# Reshaping a nanobody against a bacterial response regulator

The starting design was a 121-residue nanobody that the model could not place with confidence anywhere on its target, a response regulator (possibly a single domain of it) from a Gammaproteobacteria bacterium. Every structure here, and every gain, loss or lack of change, is a computational estimate rather than a measurement.

Target sequence: MTVAAGDTKSVLIVDDDASLRQMLCWAFEDKGYYTWGAGDSASAIDAVRGLSFSFALIDYHLPDGDGLTLMQLLKSHAPRLRLVLMSGDPSTVAAALGGRNAAVTFFEKPVPVLKIDRLFLGKTQA

Starting nanobody: QVQLVESGGGLVQAGGSLRLSCAASGFTSSRREDHWYRQAPGKEREWVAAITGAGNSTHYADSVKGRFTISRDNAKNTVYLQMNSLKPEDTAVYYCNVRAWLSRRRPGNYWGQGTQVTVSS

Residues are numbered sequentially along each chain, without an antibody numbering scheme. Each candidate was made from the best design so far and compared with it.

## CDR3 and CDR1 side chains

The first candidate carried R99K in CDR3, where the arginine had no reliable contacts to describe. The replacement was predicted to be beneficial and was kept. The nanobody now took a definite position, with K99 forming a salt bridge to target E29 and hydrogen bonds to the side chain and backbone of target T35. Arginine and lysine are both positive, so the difference probably lay in how lysine's compact amino group fitted this spot.

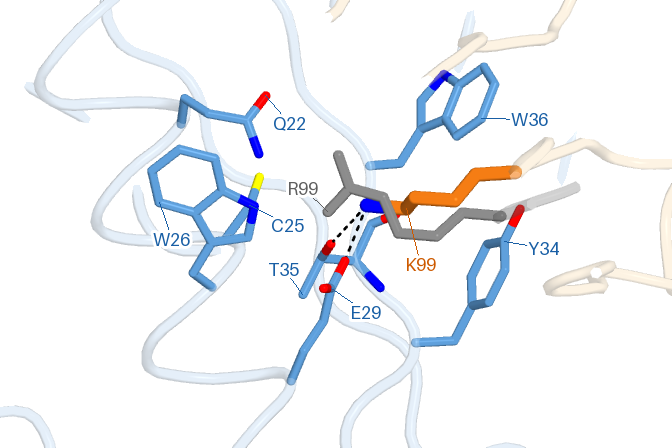
R99K near target E29 and T35, with the old side chain gray, the new one orange and target residues blue. Throughout, dashed lines are the polar contacts of just the one model drawn; the text follows the consensus of the predictions, so the two can differ.

R31F changed a CDR1 arginine that rested against target L51. This candidate was superior by the score and became the best design so far. F31 lay against target W36, A47, G50 and L51, a largely nonpolar patch that plausibly suited an aromatic ring better than a charge. Binder R104 also gained a hydrogen bond to the backbone of target V48, while the backbones of binder A100 and G108 lost theirs to target Y34.

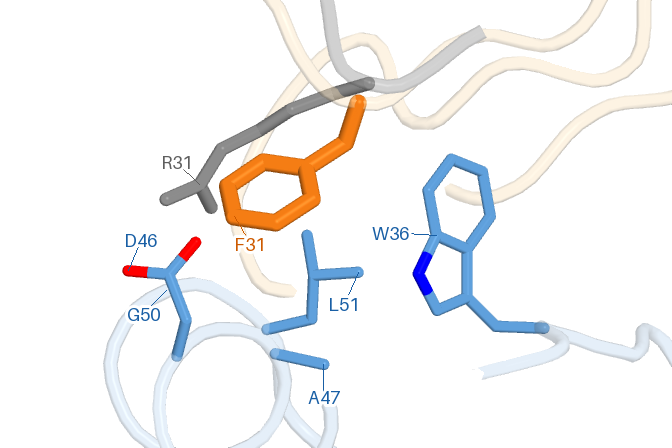
R31F beside target W36, A47, G50 and L51.

F31G+R104L altered that ring together with a CDR3 arginine. Binder R104 had hydrogen-bonded to the backbone of target V48 and R49, lain along target G50, L51 and S52, and paired backbone to backbone with that serine. By the model, the candidate was far less likely to bind, and it was dropped. No dependable placement remained. Losing either the ring or the arginine's bonds could have been responsible, and this pair alone could not separate them.

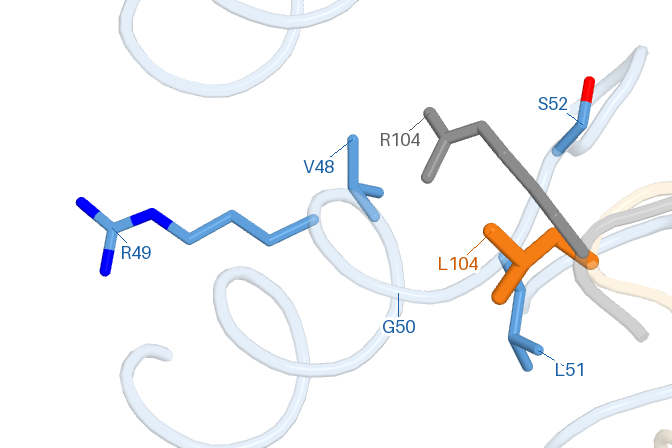
R104L laid onto the earlier design's pose, beside target V48 to S52.

F31L+K99R put leucine in place of the ring on the nonpolar patch and reverted the lysine that bonded to target E29 and T35. The pair was computed to be strongly unfavorable and was discarded. The nanobody's position again became uncertain. This fitted the earlier preference for lysine, although the smaller leucine may also have contributed.

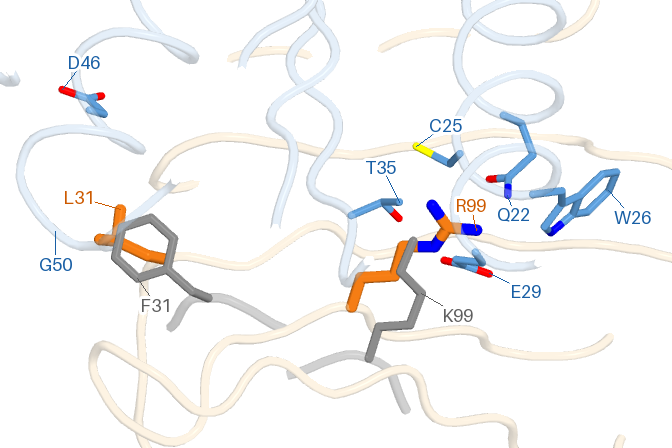
F31L+K99R with nearby target residues, including E29, T35, D46 and G50.

## Light contacts in the loops

S103T changed a CDR3 serine that only grazed target L51. It was predicted to be deleterious, so serine stayed. T103 made no lasting contact with the target, and binder R104 lost its hydrogen bond to target V48. Threonine branches close to the backbone and may have disturbed the loop that positioned its neighbor.

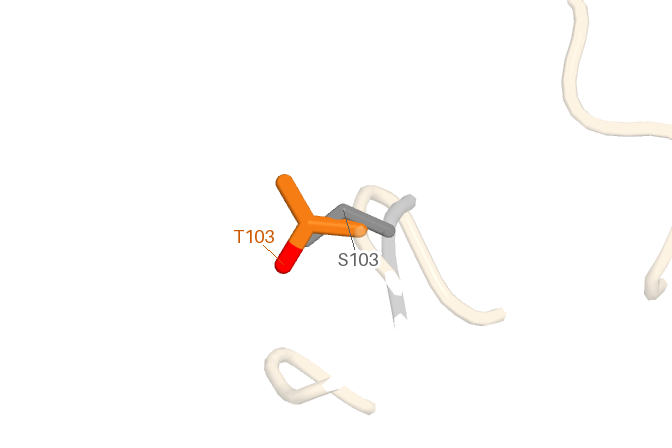
S103T, with no target residue near enough to be drawn.

In CDR1, H35Q replaced a histidine in faint contact with target Q22. The effect was computed to be neutral, and histidine was retained. The glutamine touched target Q22 just as lightly. Binder E33 lost its packing against target W36, as did binder R104 against target G50, apparently at little cost.

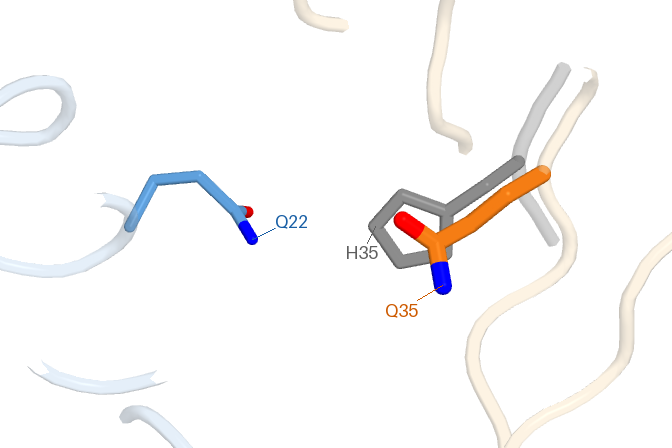
H35Q next to target Q22.

## The surface around target W36 and L51

W101F exchanged a CDR3 tryptophan that sat against target S10, W36, L51 and F53. The candidate was far inferior by the score and was set aside. F101 kept the hydrophobic partners and traded target S10 for Y34, while binder R104 lost its bond to target V48. New contacts from binder E33, W47 and H59 to target G37, Q22 and A18, respectively, did not compensate. The smaller ring may have let the whole interface shift.

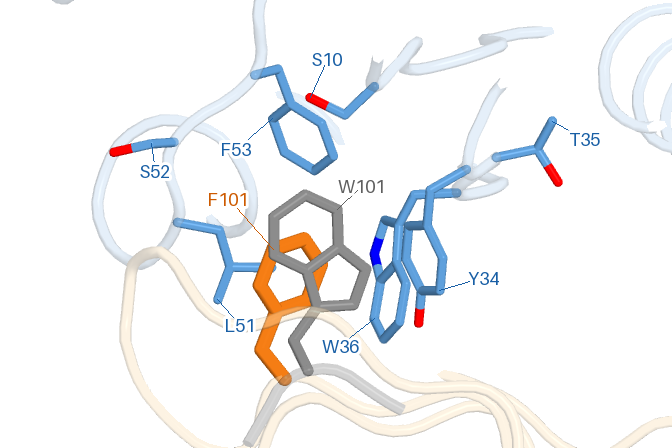
W101F among target S10, Y34, W36, L51 and F53.

F31M put a flexible side chain in place of the ring covering target W36, A47, G50 and L51. The prediction was strongly deleterious, and phenylalanine stayed. M31 reached only target A47 and L51. Binder R104 swapped its bond to target V48 for one to target S52, and binder E33 and H59 again picked up target G37 and A18. Hydrophobicity alone seemed insufficient here, perhaps because a broad, flat ring was needed to span the patch.

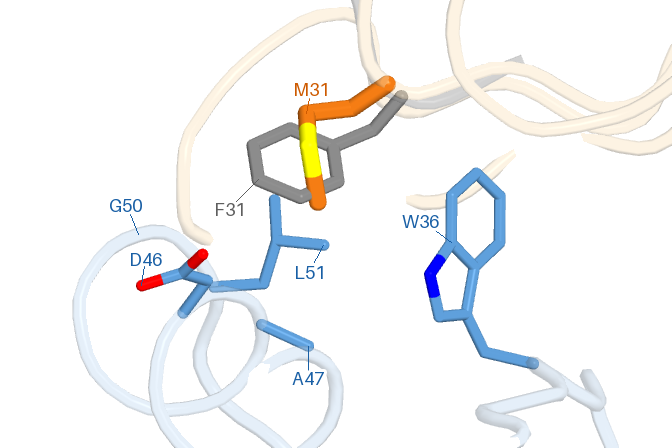
F31M facing target W36, A47, G50 and L51.

R104L was then tried alone, removing the arginine that ran along target V48 to S52. The model judged this candidate much less likely to bind, and it was rejected. Even with F31 present, the complex had no reliable arrangement. Leucine's side chain cannot donate hydrogen bonds, which suggested that the arginine's bonds to the target backbone helped hold the nanobody in place.

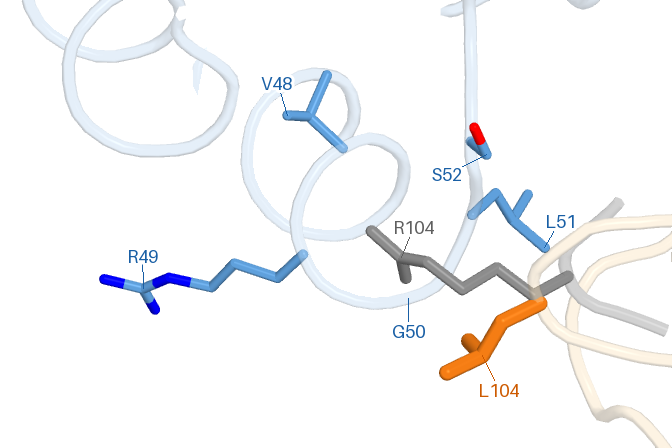
R104L alongside target V48, R49, G50, L51 and S52.

## CDR1 and its target partners

F31W+H35Y enlarged both the ring on the nonpolar patch and the histidine that brushed target Q22. Together they were computed to be favorable, and both were carried forward. W31 kept the phenylalanine's partners and added target D46, while Y35 hydrogen-bonded to target Q22. Binder K99 lost its hydrogen bond to target T35. Wider aromatic coverage and tyrosine's longer reach were both plausible reasons, but neither replacement was tested alone.

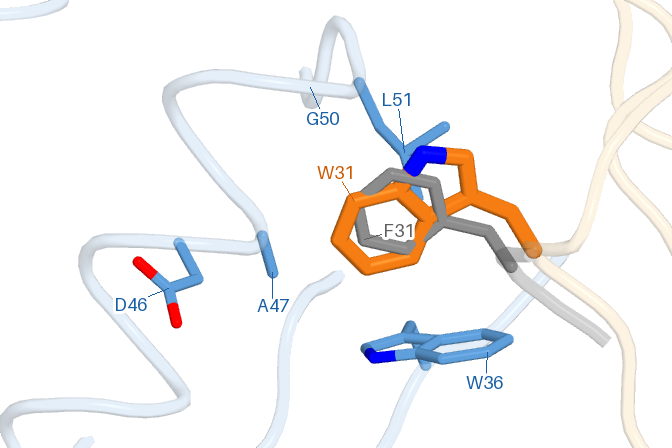
F31W with target W36, D46, A47, G50 and L51.

E33S shortened a CDR1 glutamate that leaned on target W36. By the model, the result was more likely to bind, and it became the best design so far. S33 itself hardly reached target W36, but binder A54 now settled against that tryptophan, and binder H59 against target Q22. Removing a long, charged side chain may have allowed CDR2 to move closer.

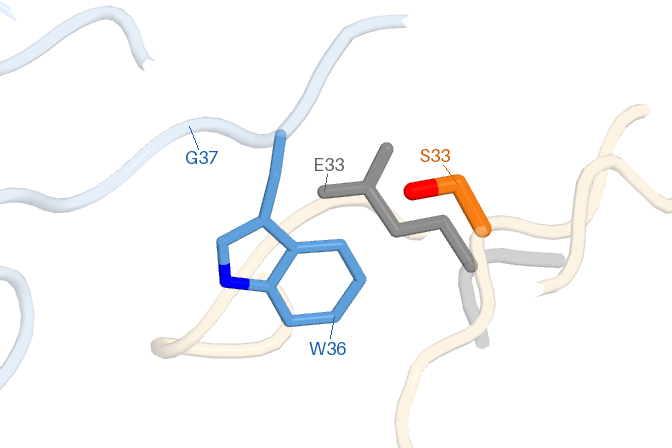
E33S near target W36 and G37.

## CDR3 beside target V48 to S52

S103G removed the serine side chain at the fringe of target L51. The candidate was level by the score and was not adopted. G103 kept the same marginal contact. Read alongside S103T, this suggested that the serine hydroxyl mattered little, whereas added bulk or branching was unwelcome.

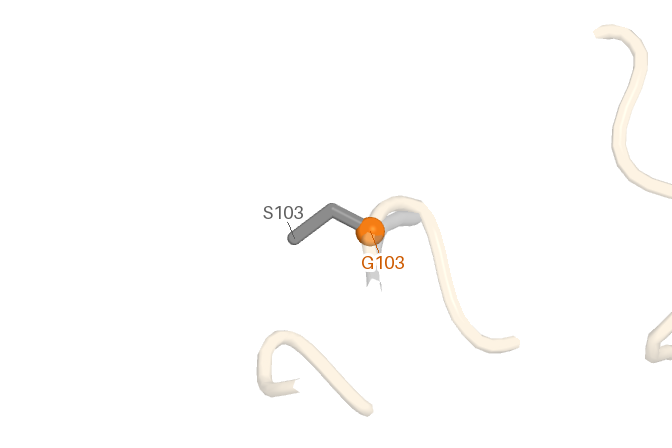
S103G, with no target residue within drawing distance.

S30G+R104I combined a change to a CDR1 serine that skimmed target W36 with a change to the arginine bonded to target V48 and R49. This pair was predicted to be highly deleterious and went no further. The model found no trustworthy placement. Given the R104L result, the nonpolar isoleucine was the likelier cause, though S30G was not isolated.

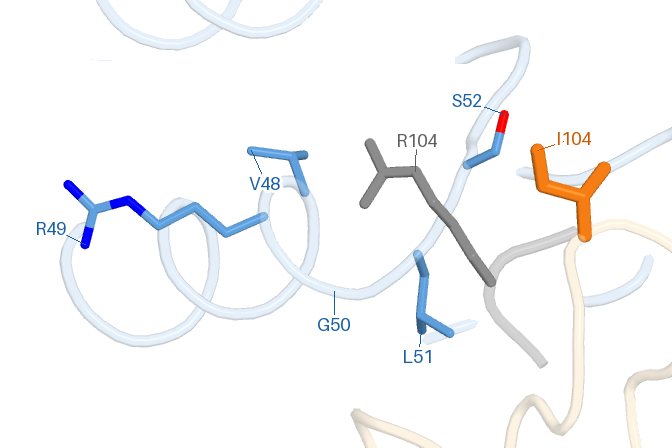
R104I beside the target stretch from V48 to S52.

R104H offered a polar ring in place of the same backbone-binding arginine. It was computed to be very unfavorable, so arginine remained. Once more the nanobody lacked a settled position. Histidine can donate hydrogen bonds, but it is shorter and usually uncharged. Arginine's reach and charge probably suited the backbone carbonyls at the end of this target helix.

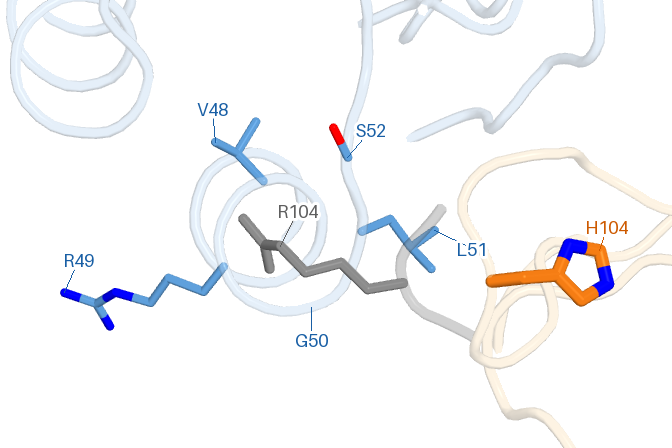
R104H laid onto the earlier design's pose, near target V48 to S52.

## Contacts across the three loops

W31I+T52N replaced the tryptophan on target W36, A47, G50 and L51, along with a CDR2 threonine that touched and hydrogen-bonded to target Q22. The candidate was greatly inferior by the score and was discarded. Its placement was too uncertain to yield contacts. Losing the aromatic ring was a plausible cause, as with F31M, but T52N could have shared the blame.

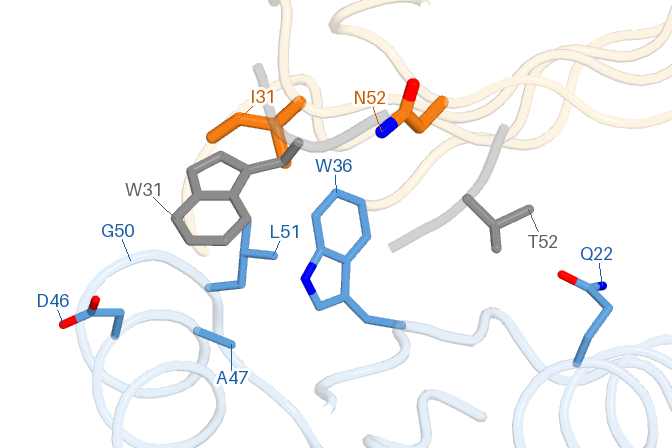
W31I+T52N with target Q22, W36, D46, A47, G50 and L51.

R105K conserved the charge of a CDR3 arginine that made only glancing contact with target T8 and S52. It was predicted to be neutral and was not kept. K105 packed against target S52, but the closer contact brought no evident advantage.

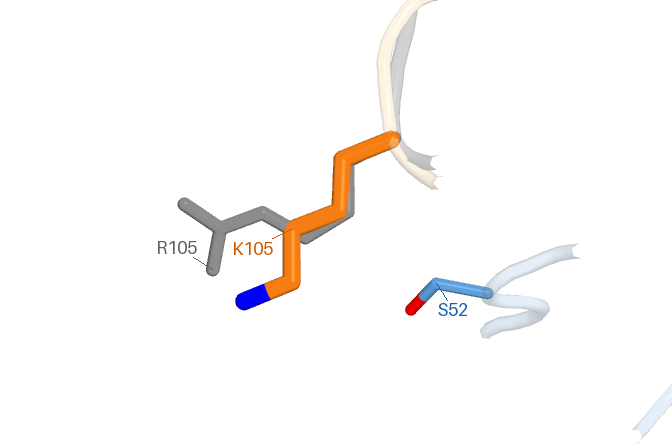
R105K next to target S52.

R105Y gave the same loosely engaged position an uncharged aromatic side chain. By the model, binding was about as likely as before, and arginine stayed. Y105 also rested on target S52. Tolerance of such different chemistry suggested a peripheral position.

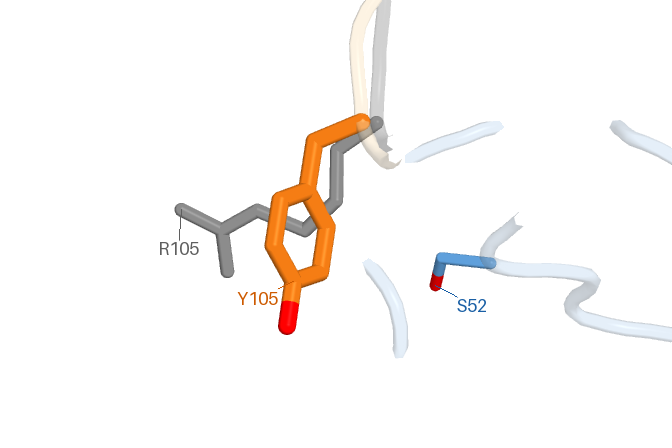
R105Y next to target S52.

## The interface as a whole

The best design overall carried R31W+E33S+H35Y+R99K. It was far superior to the start by the score, and its interface was predicted with confidence.

Final nanobody: QVQLVESGGGLVQAGGSLRLSCAASGFTSSWRSDYWYRQAPGKEREWVAAITGAGNSTHYADSVKGRFTISRDNAKNTVYLQMNSLKPEDTAVYYCNVKAWLSRRRPGNYWGQGTQVTVSS

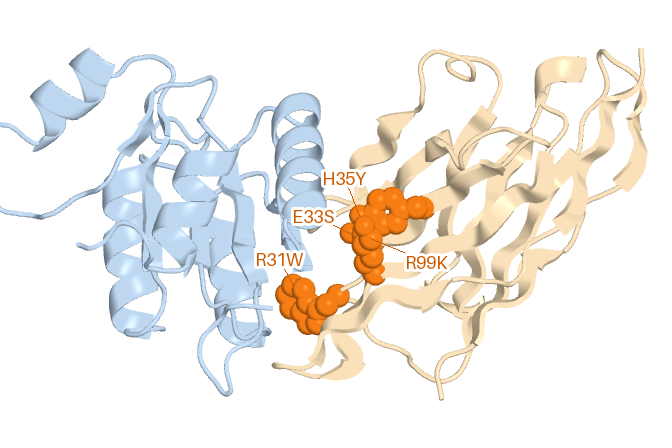
The whole final complex, with the target pale blue, the binder pale orange and side chains that differ from the start as orange spheres.

The predictions favored large aromatic side chains around target L51: binder W31 over target W36, A47, G50 and L51, and binder W101 against target Y34, L51 and F53. They also favored two specific positive residues in CDR3, lysine at 99 for the salt bridge to target E29 and arginine at 104 for the backbone of target V48 and R49.

A small residue at binder position 33 was preferred, apparently making room for CDR2. In the final model, binder A54 lay on target W36 and A38 and bonded to the backbone of target G37, while binder T52, S57 and H59 engaged the target helix bearing A18, R21 and Q22. Binder Y35 had come to rest on target W26, as had framework W47, although their separate contributions remained unknown.

Binder position 105 tolerated lysine or tyrosine, and 103 tolerated glycine. The predictions argued against nonaromatic residues at 31, a smaller ring at 101, threonine at 103, arginine at 99, and nonpolar or shorter substitutes for the arginine at 104.